# Mutations in an antibody Fv designed against a Methylobacterium YARHG domain-containing protein

The starting design is an antibody Fv that sits across a largely helical face of a YARHG domain-containing protein from Methylobacterium. All structures and binding outcomes described here are computed, not measured.

Target: MAAAASIVLAGTLPALAQSCDELWYQRNLIYKEAGYCFKTANAIRSFGNAGCRFDNQADVPLSARDRAEVDSIRSMERSMRCAP

Starting design: VH: QVQLTESGPGLVAPSQSLSITCTVSGFSLTLYSVHWVRQPPGKGLEWLVVITVLGITYYNSALKSRLSISKDNSKSQVFLKMNSLQTDDTAMYYCARDSAFAYWGQGTTLTVSS VL: DIELTQSPATLSVTPGDSVSLSCRASQSIVMVLHWYQQKSHESPRLLIKYASTLMSGIPSRFSGSGSGTDFTLSINSVETEDFGMYFCQQDYGSPVTFGGGTKLEIK

The two are predicted to dock like this:
């Protein structure tokens, strides 16, 4: 069993390699910073909902770069066959 | 304990190239984007460039031909390179962390003078 | 580029006054508008993000409102430490742009 926290630094994959856990965390951190109110237990445990503003993900006002970054991360999650 | 610290040469001559380094601590460059912003003396703020968590770069189009940005995640460093310096590139140069710019470095002054 | 126009350019007030600073965007930026304070010889300090979210450590006399193109930073009962420059910034569109600033100064 590999520890998720060490995968980023110890990387056994190419220079752009990401784990499914790291991609999930990166994507949800964008939403946390923009004020999303998480619904799943894993996200609430990882980020909390203190001070959140938006109940619907579609309503979260992301920057142009954050929108593009989320799209890129979702594409990488699909190509790595990460759990939905 | 989040900190960003810029370092650069201070004084350079016109037409030279320079590198300015942002060293970060208290967070990982795999989780937050870093921007460069400059401020000429007594003037407003001008955004230059960002490098994202995945390493994607976006440049201010007015300066794109002279700028490049890179990072080393393991060293916690972001590098700004600027070519063909002119006197109007004289400014305070800041690095700042993503989302809204909640964290700024203290800045490093670049003076371009012969 | 999305222009941000701040008004007034200078606002002269006495401590205890309540004030509002305006930032107008040349096109809708939804709520992706942030407010900064900058004092002489200091880095900018983020006050409010996403139009109305007050940052931790910022006094509650500061508040932000607006969406779309019209945004306001309000300071209820200005204190002496509040004098300085105030900038708005958008990150909805590329490139990131800043307003020209409002100087808040003692009357």
């Amino acid at each position: 069993m590999a520890a998720a926290a060490s995968i980023v630094l110890a990387g056994t994959l190419p220079a752009l390699a990401q784990s499914c856990d790291e991609l999930w965390y990166q994507r949800n951190l964008i939403y946390k910073e923009a004020g999303y109110c998480f619904k799943t237990a894993n996200a609430i445990r990882s980020f909390g909902n203190a001070g959140c503003r938006f109940d619907n993900q579609a309503d979260v006002p992301l920057s142009a770069r954050d929108r593009a970054e989320v799209d890129s991360i979702r594409s990488m999650e699909r190509s790595m066959r990460c759990a939905p | 304990q989040v900190q960003l610290t810029e370092s650069g040469p201070g004084l350079v001559a016109p037409s030279q190239s320079l590198s300015i380094t942002c060293t970060v601590s208290g967070f990982s460059l795999t989780l937050y984007s870093v921007h460069w912003v400059r401020q000429p003396p007594g003037k407003g703020l001008e955004w230059l460039v960002v490098i994202t968590v995945l390493g994607i770069t976006y440049y201010n189009s007015a300066l794109k031909s002279r700028l490049s940005i890179s990072k080393d995640n393991s060293k916690s460093q972001v590098f700004l390179k600027m070519n063909s310096l002119q006197t109007d590139d004289t400014a305070m140069y800041y690095c700042a962390r993503d989302s809204a710019f909640a964290y700024w470095g203290q800045g490093t002054t670049l003076t371009v003078s012969s | 580029d999305i222009e941000l126009t701040q008004s007034p350019a200078t606002l002269s007030v006495t401590p205890g006054d309540s004030v509002s600073l305006s930032c107008r965007a040349s096109q809708s930026i939804v709520m992706v508008l942030h407010w900064y304070q900058q004092k002489s010889h200091e880095s900018p300090r983020l006050l409010i993000k996403y139009a109305s979210t007050l940052m931790s450590g910022i006094p509650s006399r500061f508040s932000g409102s607006g969406s779309g193109t019209d945004f306001t930073l309000s300071i209820n009962s200005v204190e002496t430490e509040d004098f300085g420059m105030y900038f708005c910034q958008q990150d909805y569109g590329s490139p990131v742009t800043f307003g020209g600033g409002t100087k808040l100064e003692i009357k």

Binder residues are marked HC (heavy chain) or LC (light chain), and unmarked residues belong to the target. Numbering is sequential along each chain. The HC loops lie against Y25, L29, I73 and M76 and hydrogen-bond to Q26 and E69. The LC reaches E33, R53, F54 and the stretch from P61 to A64, and both chains meet R65. Each variant is built from and compared with the incumbent, the best design so far.

Variant 1. For binding to the target, LC D91G is predicted to be strongly detrimental. This CDR-L3 aspartate rests against S63, forms a salt bridge with R65 and shares a backbone hydrogen bond with A64. The variant has no reliable pose, plausibly because glycine removes the charge and loosens the loop.

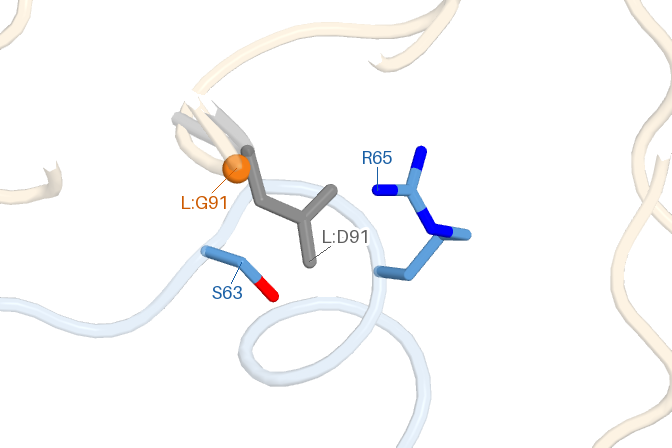
LC D91G overlaid on the incumbent's pose near S63 and R65, with the old side chain gray, the new residue orange and target residues blue. Only one of the repeated predictions is pictured each time, with dashes for its possible hydrogen bonds; some don't hold up in repeat predictions, and the text doesn't count them.

Variant 2. Adding HC L31S, HC Y32F, HC I56V and LC Y92F is expected to make binding much weaker. In the incumbent, HC L31 and HC Y32 cover Y25 and L29, HC I56 grazes S72, and the LC Y92 backbone bonds to A64. No dependable complex emerges, and no single mutation can be blamed.

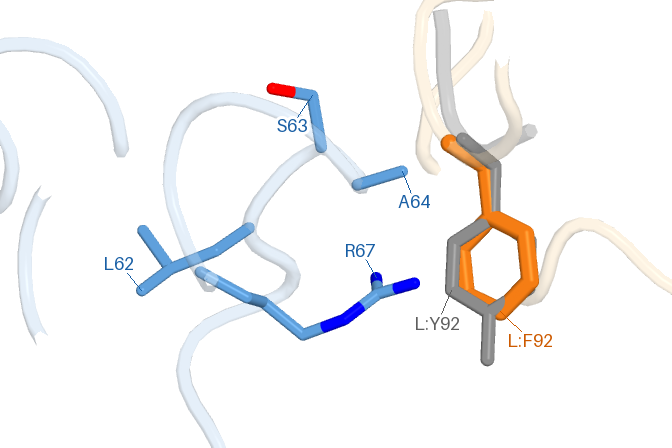
LC Y92F overlaid on the incumbent's pose near L62, S63, A64 and R67.

Variant 3. Consider LC T53N, which is predicted to worsen binding greatly. The CDR-L2 threonine hydrogen-bonds to R53. Asparagine is also polar, but its different reach may not suit that bond; the pose is too uncertain to tell.

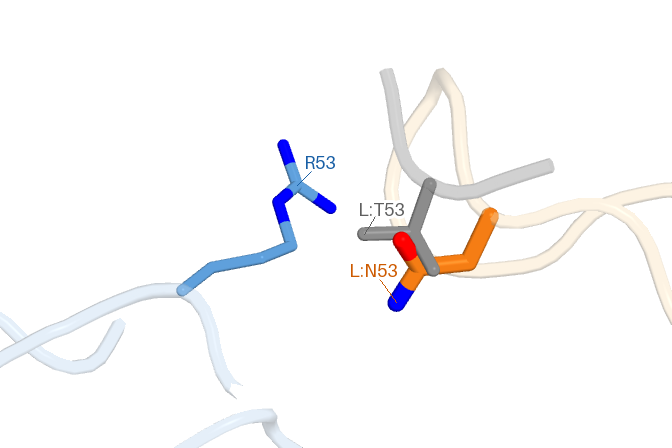
LC T53N beside target R53.

Variant 4. HC Y58R in the binder gives far poorer predicted binding than the incumbent. The CDR-H2 tyrosine lies against R65. Replacing its ring with a positive side chain probably both removes packing and repels R65, and the variant finds no settled pose.

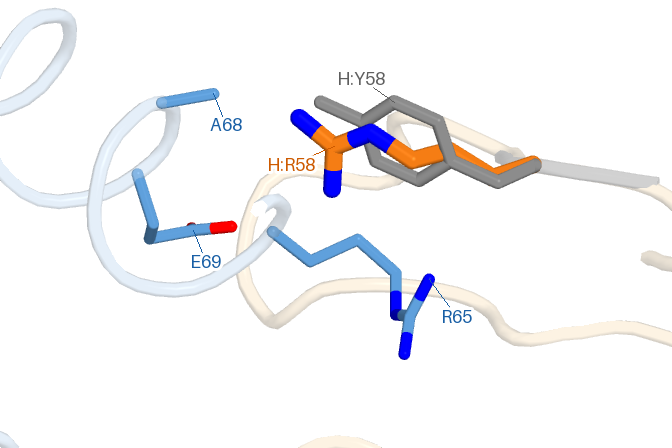
HC Y58R overlaid on the incumbent's pose near R65, A68 and E69.

Variant 5. For target binding, LC D91N is computed to be highly detrimental. Asparagine nearly matches aspartate in shape but cannot form the salt bridge with R65. The lack of a credible pose suggests that charge matters here.

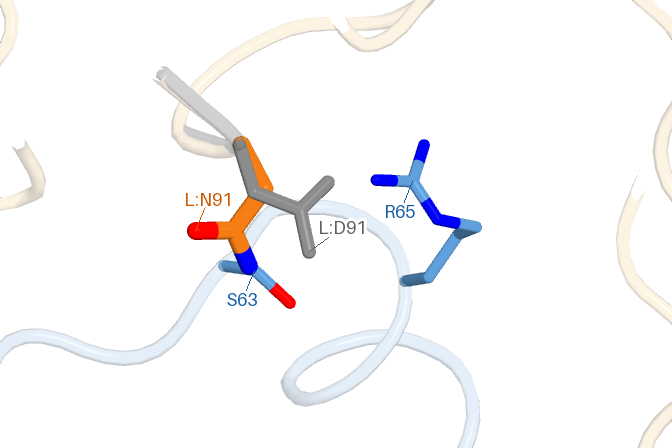
LC D91N overlaid on the incumbent's pose near S63 and R65.

Variant 6. Adding HC H35F, LC K49I, LC S52A and LC V96L is expected to weaken binding sharply. Framework residue LC K49 forms a salt bridge with E33, LC S52 hydrogen-bonds to R53, and the other positions only brush R65. Nonpolar replacements cannot make those polar bonds, which may explain the unresolved pose.

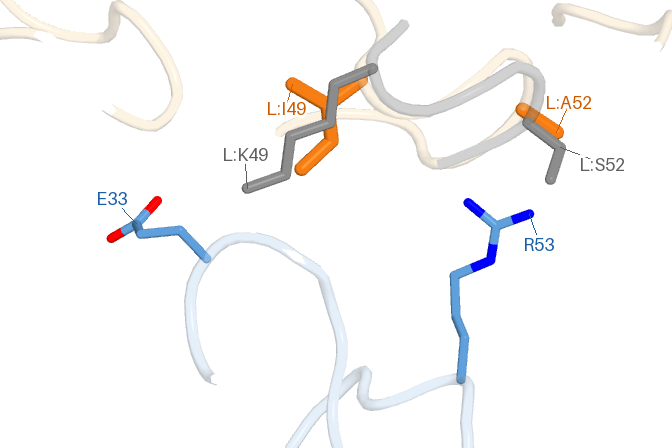
LC K49I and LC S52A with target E33 and R53.

Variant 7. Consider LC S94D, which improves modelled binding. The CDR-L3 serine hardly reaches A64 and R65, whereas aspartate forms a salt bridge with R65, the likely source of the gain. The LC Y92 backbone also acquires a hydrogen bond to R67. This variant becomes the incumbent.

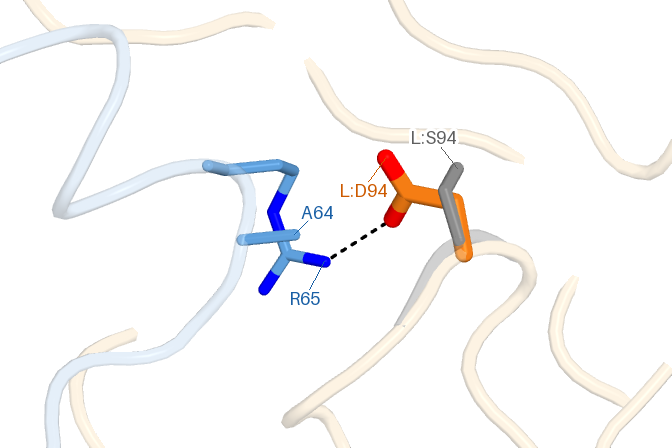
LC S94D beside target A64 and R65.

Variant 8. HC L54N with LC D94G gives a far poorer predicted binder than the incumbent. The CDR-H2 leucine rests on E69 and M76, and the aspartate pairs with R65. Losing either the hydrophobic cover or the charge could account for the uncertain placement.

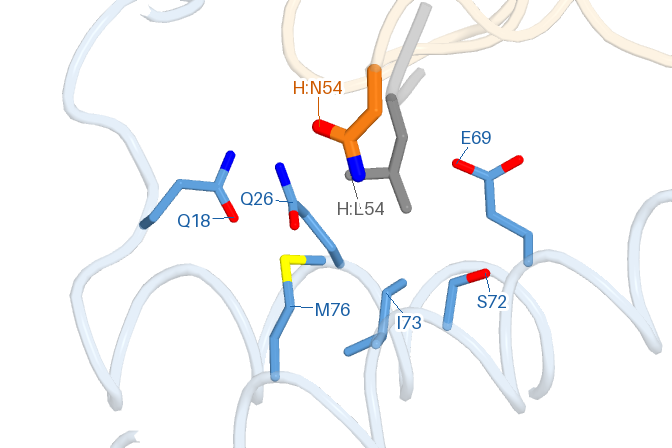
HC L54N overlaid on the incumbent's pose near E69, S72, I73 and M76.

Variant 9. For binding, HC L31S with LC T53E is predicted to be severely detrimental. The pair removes the leucine against Y25 and the threonine bonded to R53. Glutamate could in principle complement R53, but no trustworthy pose results, and the two effects cannot be separated.

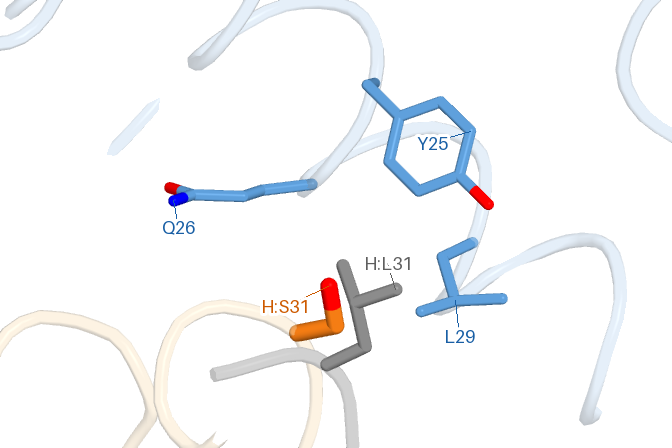
HC L31S with target Y25, Q26 and L29.

Variant 10. Adding LC D91L is expected to make binding much weaker. Leucine loses the R65 salt bridge and A64 backbone bond and only skims S63. The pose shifts, and HC L54 loses its hold on E69. As with glycine and asparagine, the missing charge is the likely cause.

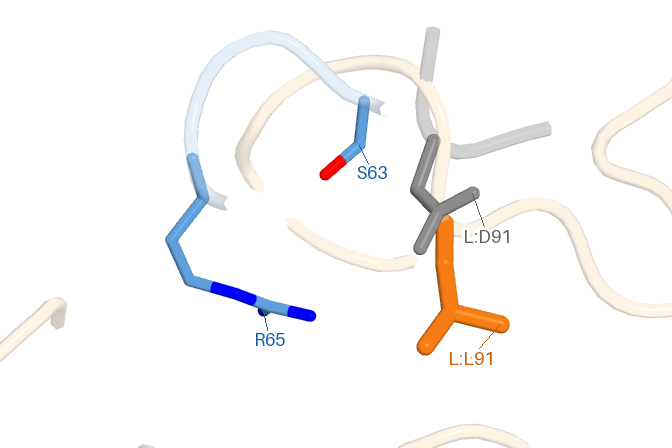
LC D91L beside target S63 and R65.

Variant 11. Consider LC M31L, which is predicted to improve binding and is carried forward. Both side chains sit against F54 and P61 from CDR-L1, so the contacts do not explain the gain. The less flexible leucine may be easier to fix in place.

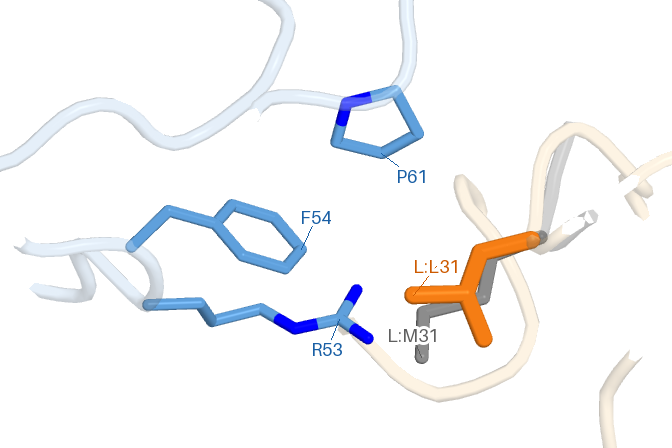
LC M31L with target R53, F54 and P61.

Variant 12. HC L31S, HC L54R, HC A100I and LC D91N together give far poorer computed binding than the incumbent. They replace side chains contacting Y25, M76 and R65, while HC A100 has no persistent partner. The pose is unresolved; LC D91N, damaging alone earlier, may be sufficient cause.

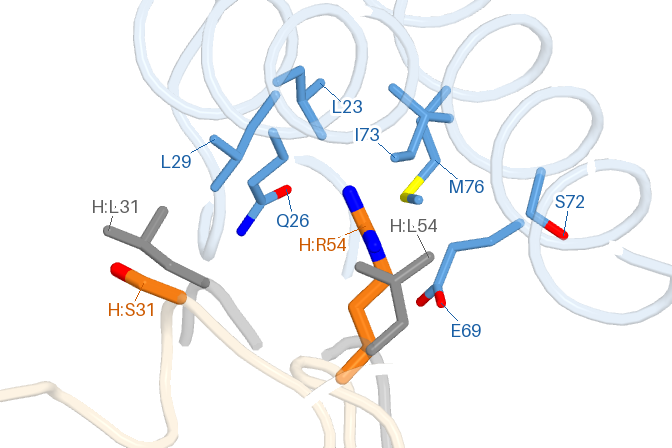
HC L54R and HC L31S overlaid on the incumbent's pose near Q26, L29, E69, I73 and M76.

Variant 13. Adding HC V53L, HC I56T, LC V32N and LC V96D is expected to make binding tighter. HC L53 extends its packing from Q26 to E69, which HC T56 just reaches. LC N32 hydrogen-bonds to the P61 backbone, and LC D96 turns a glancing contact with R65 into a salt bridge. Elsewhere, HC Y32 settles against E33 as LC K49 loses its salt bridge there, and LC D91 gives up S63 and A64 and approaches the like-charged D66. All four mutations are kept, with the credit unassigned.

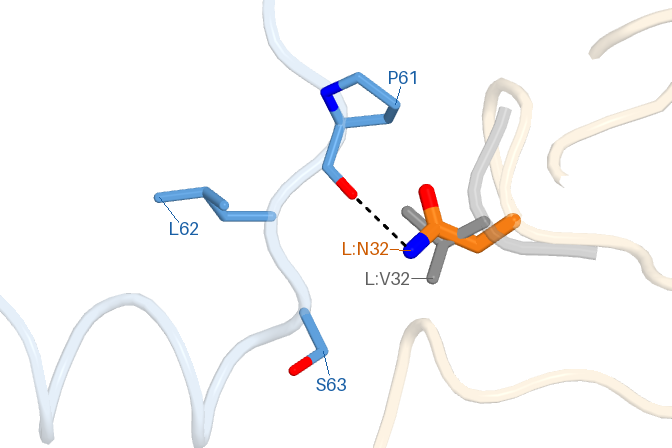
LC V32N with target P61, L62 and S63.

Variant 14. For binding to the target, HC T30V is predicted to be about neutral. This CDR-H1 position bonds to Q26 through its backbone, which valine preserves, so the hydroxyl appears dispensable. The incumbent keeps threonine.

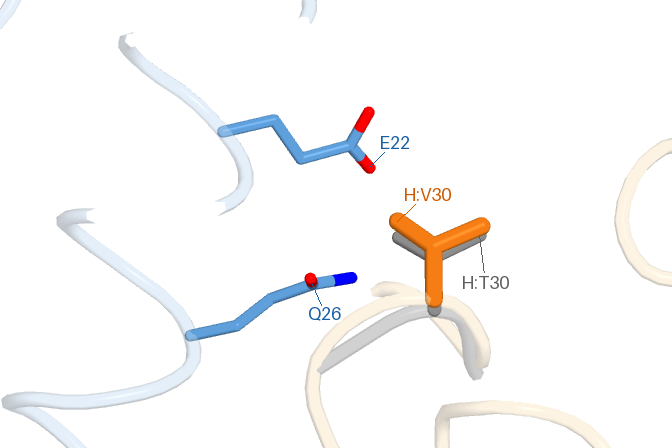
HC T30V beside target E22 and Q26.

Variant 15. Consider LC D96S, which worsens modelled binding. Serine makes only slight contact with R65. LC D91 regains S63 and A64 and moves clear of D66, and LC N32 bonds to the L62 backbone, but these gains apparently do not repay the lost salt bridge.

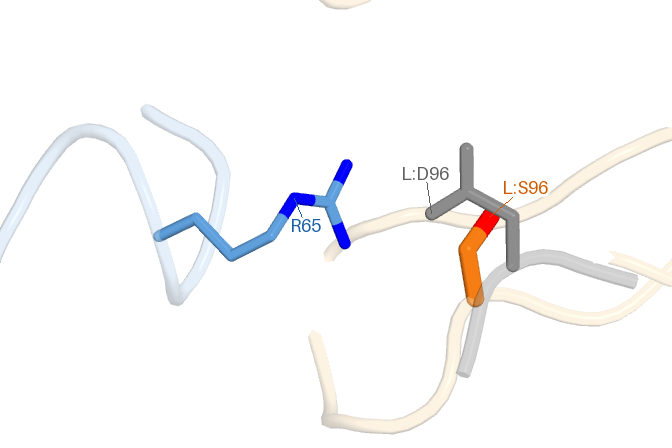
LC D96S beside target R65.

Variant 16. HC Y58D in the binder gives poorer predicted binding than the incumbent. Aspartate forms a salt bridge with R65, HC W47 gains packing on R65 and HC L31 on Q26, while HC Y32 loses its packing on E33. Since both charges fare worse than tyrosine, the ring's packing seems to be what this position supplies.

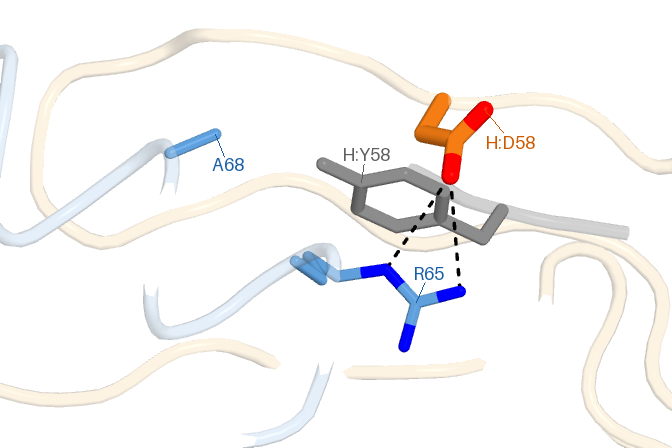
HC Y58D with target R65 and A68.

Variant 17. For binding, HC A102D with LC Y92H is predicted to be beneficial, and both are kept. Histidine retains the backbone bond to A64, while the CDR-H3 aspartate, replacing an alanine with no lasting contact, lies near the like-charged E33. Neither contact explains the gain, which may be indirect: HC L31 now reaches L29, HC Y32 hydrogen-bonds to E33, and LC K49 recovers its salt bridge.

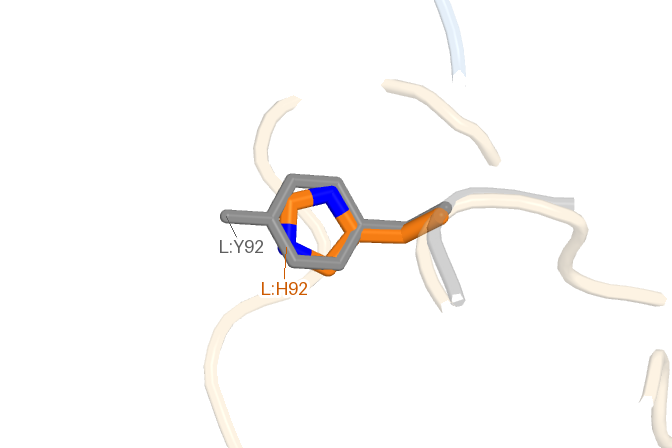
LC Y92H, with no target residue close enough to be drawn.

The best design overall is variant 17, with a confidently modelled interface and far better predicted binding than the start. It carries HC V53L, HC I56T, HC A102D, LC M31L, LC V32N, LC Y92H, LC S94D and LC V96D.

Final design: VH: QVQLTESGPGLVAPSQSLSITCTVSGFSLTLYSVHWVRQPPGKGLEWLVVITLLGTTYYNSALKSRLSISKDNSKSQVFLKMNSLQTDDTAMYYCARDSAFDYWGQGTTLTVSS VL: DIELTQSPATLSVTPGDSVSLSCRASQSIVLNLHWYQQKSHESPRLLIKYASTLMSGIPSRFSGSGSGTDFTLSINSVETEDFGMYFCQQDHGDPDTFGGGTKLEIK

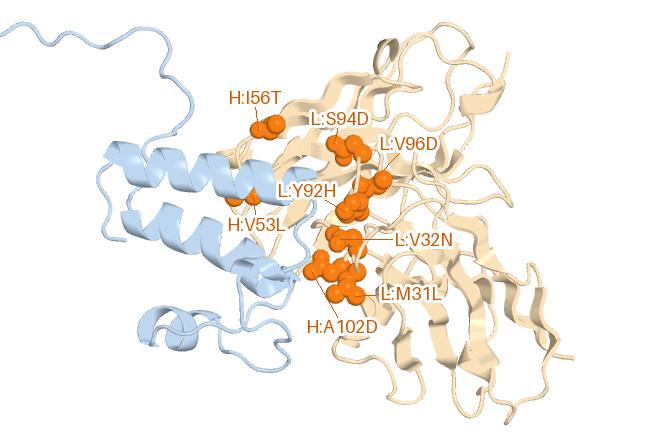
The final complex, with the target pale blue, the binder pale orange and side chains that differ from the start as orange spheres.

The predictions chiefly favor surrounding R65 with aspartates at LC 94 and LC 96 and the aromatic ring of HC Y58. They also favor aspartate at LC 91, although all its replacements predate LC D96 and its own salt bridge is absent from the final model. Leucine at LC 31 suits the hydrophobic F54 and P61 patch, and threonine at LC 53 suits R53.

Less directly supported are hydrophobic side chains at HC 31, HC 53 and HC 54 along the helices, asparagine at LC 32 for the P61 backbone, and HC Y32 and LC K49 around E33, all changed only in combination. HC T52 hydrogen-bonds to E69 but is untested. The predictions disfavor neutralizing the CDR-L3 aspartates, placing asparagine at LC 53, and trading the ring of HC Y58 for a charge, even a complementary one.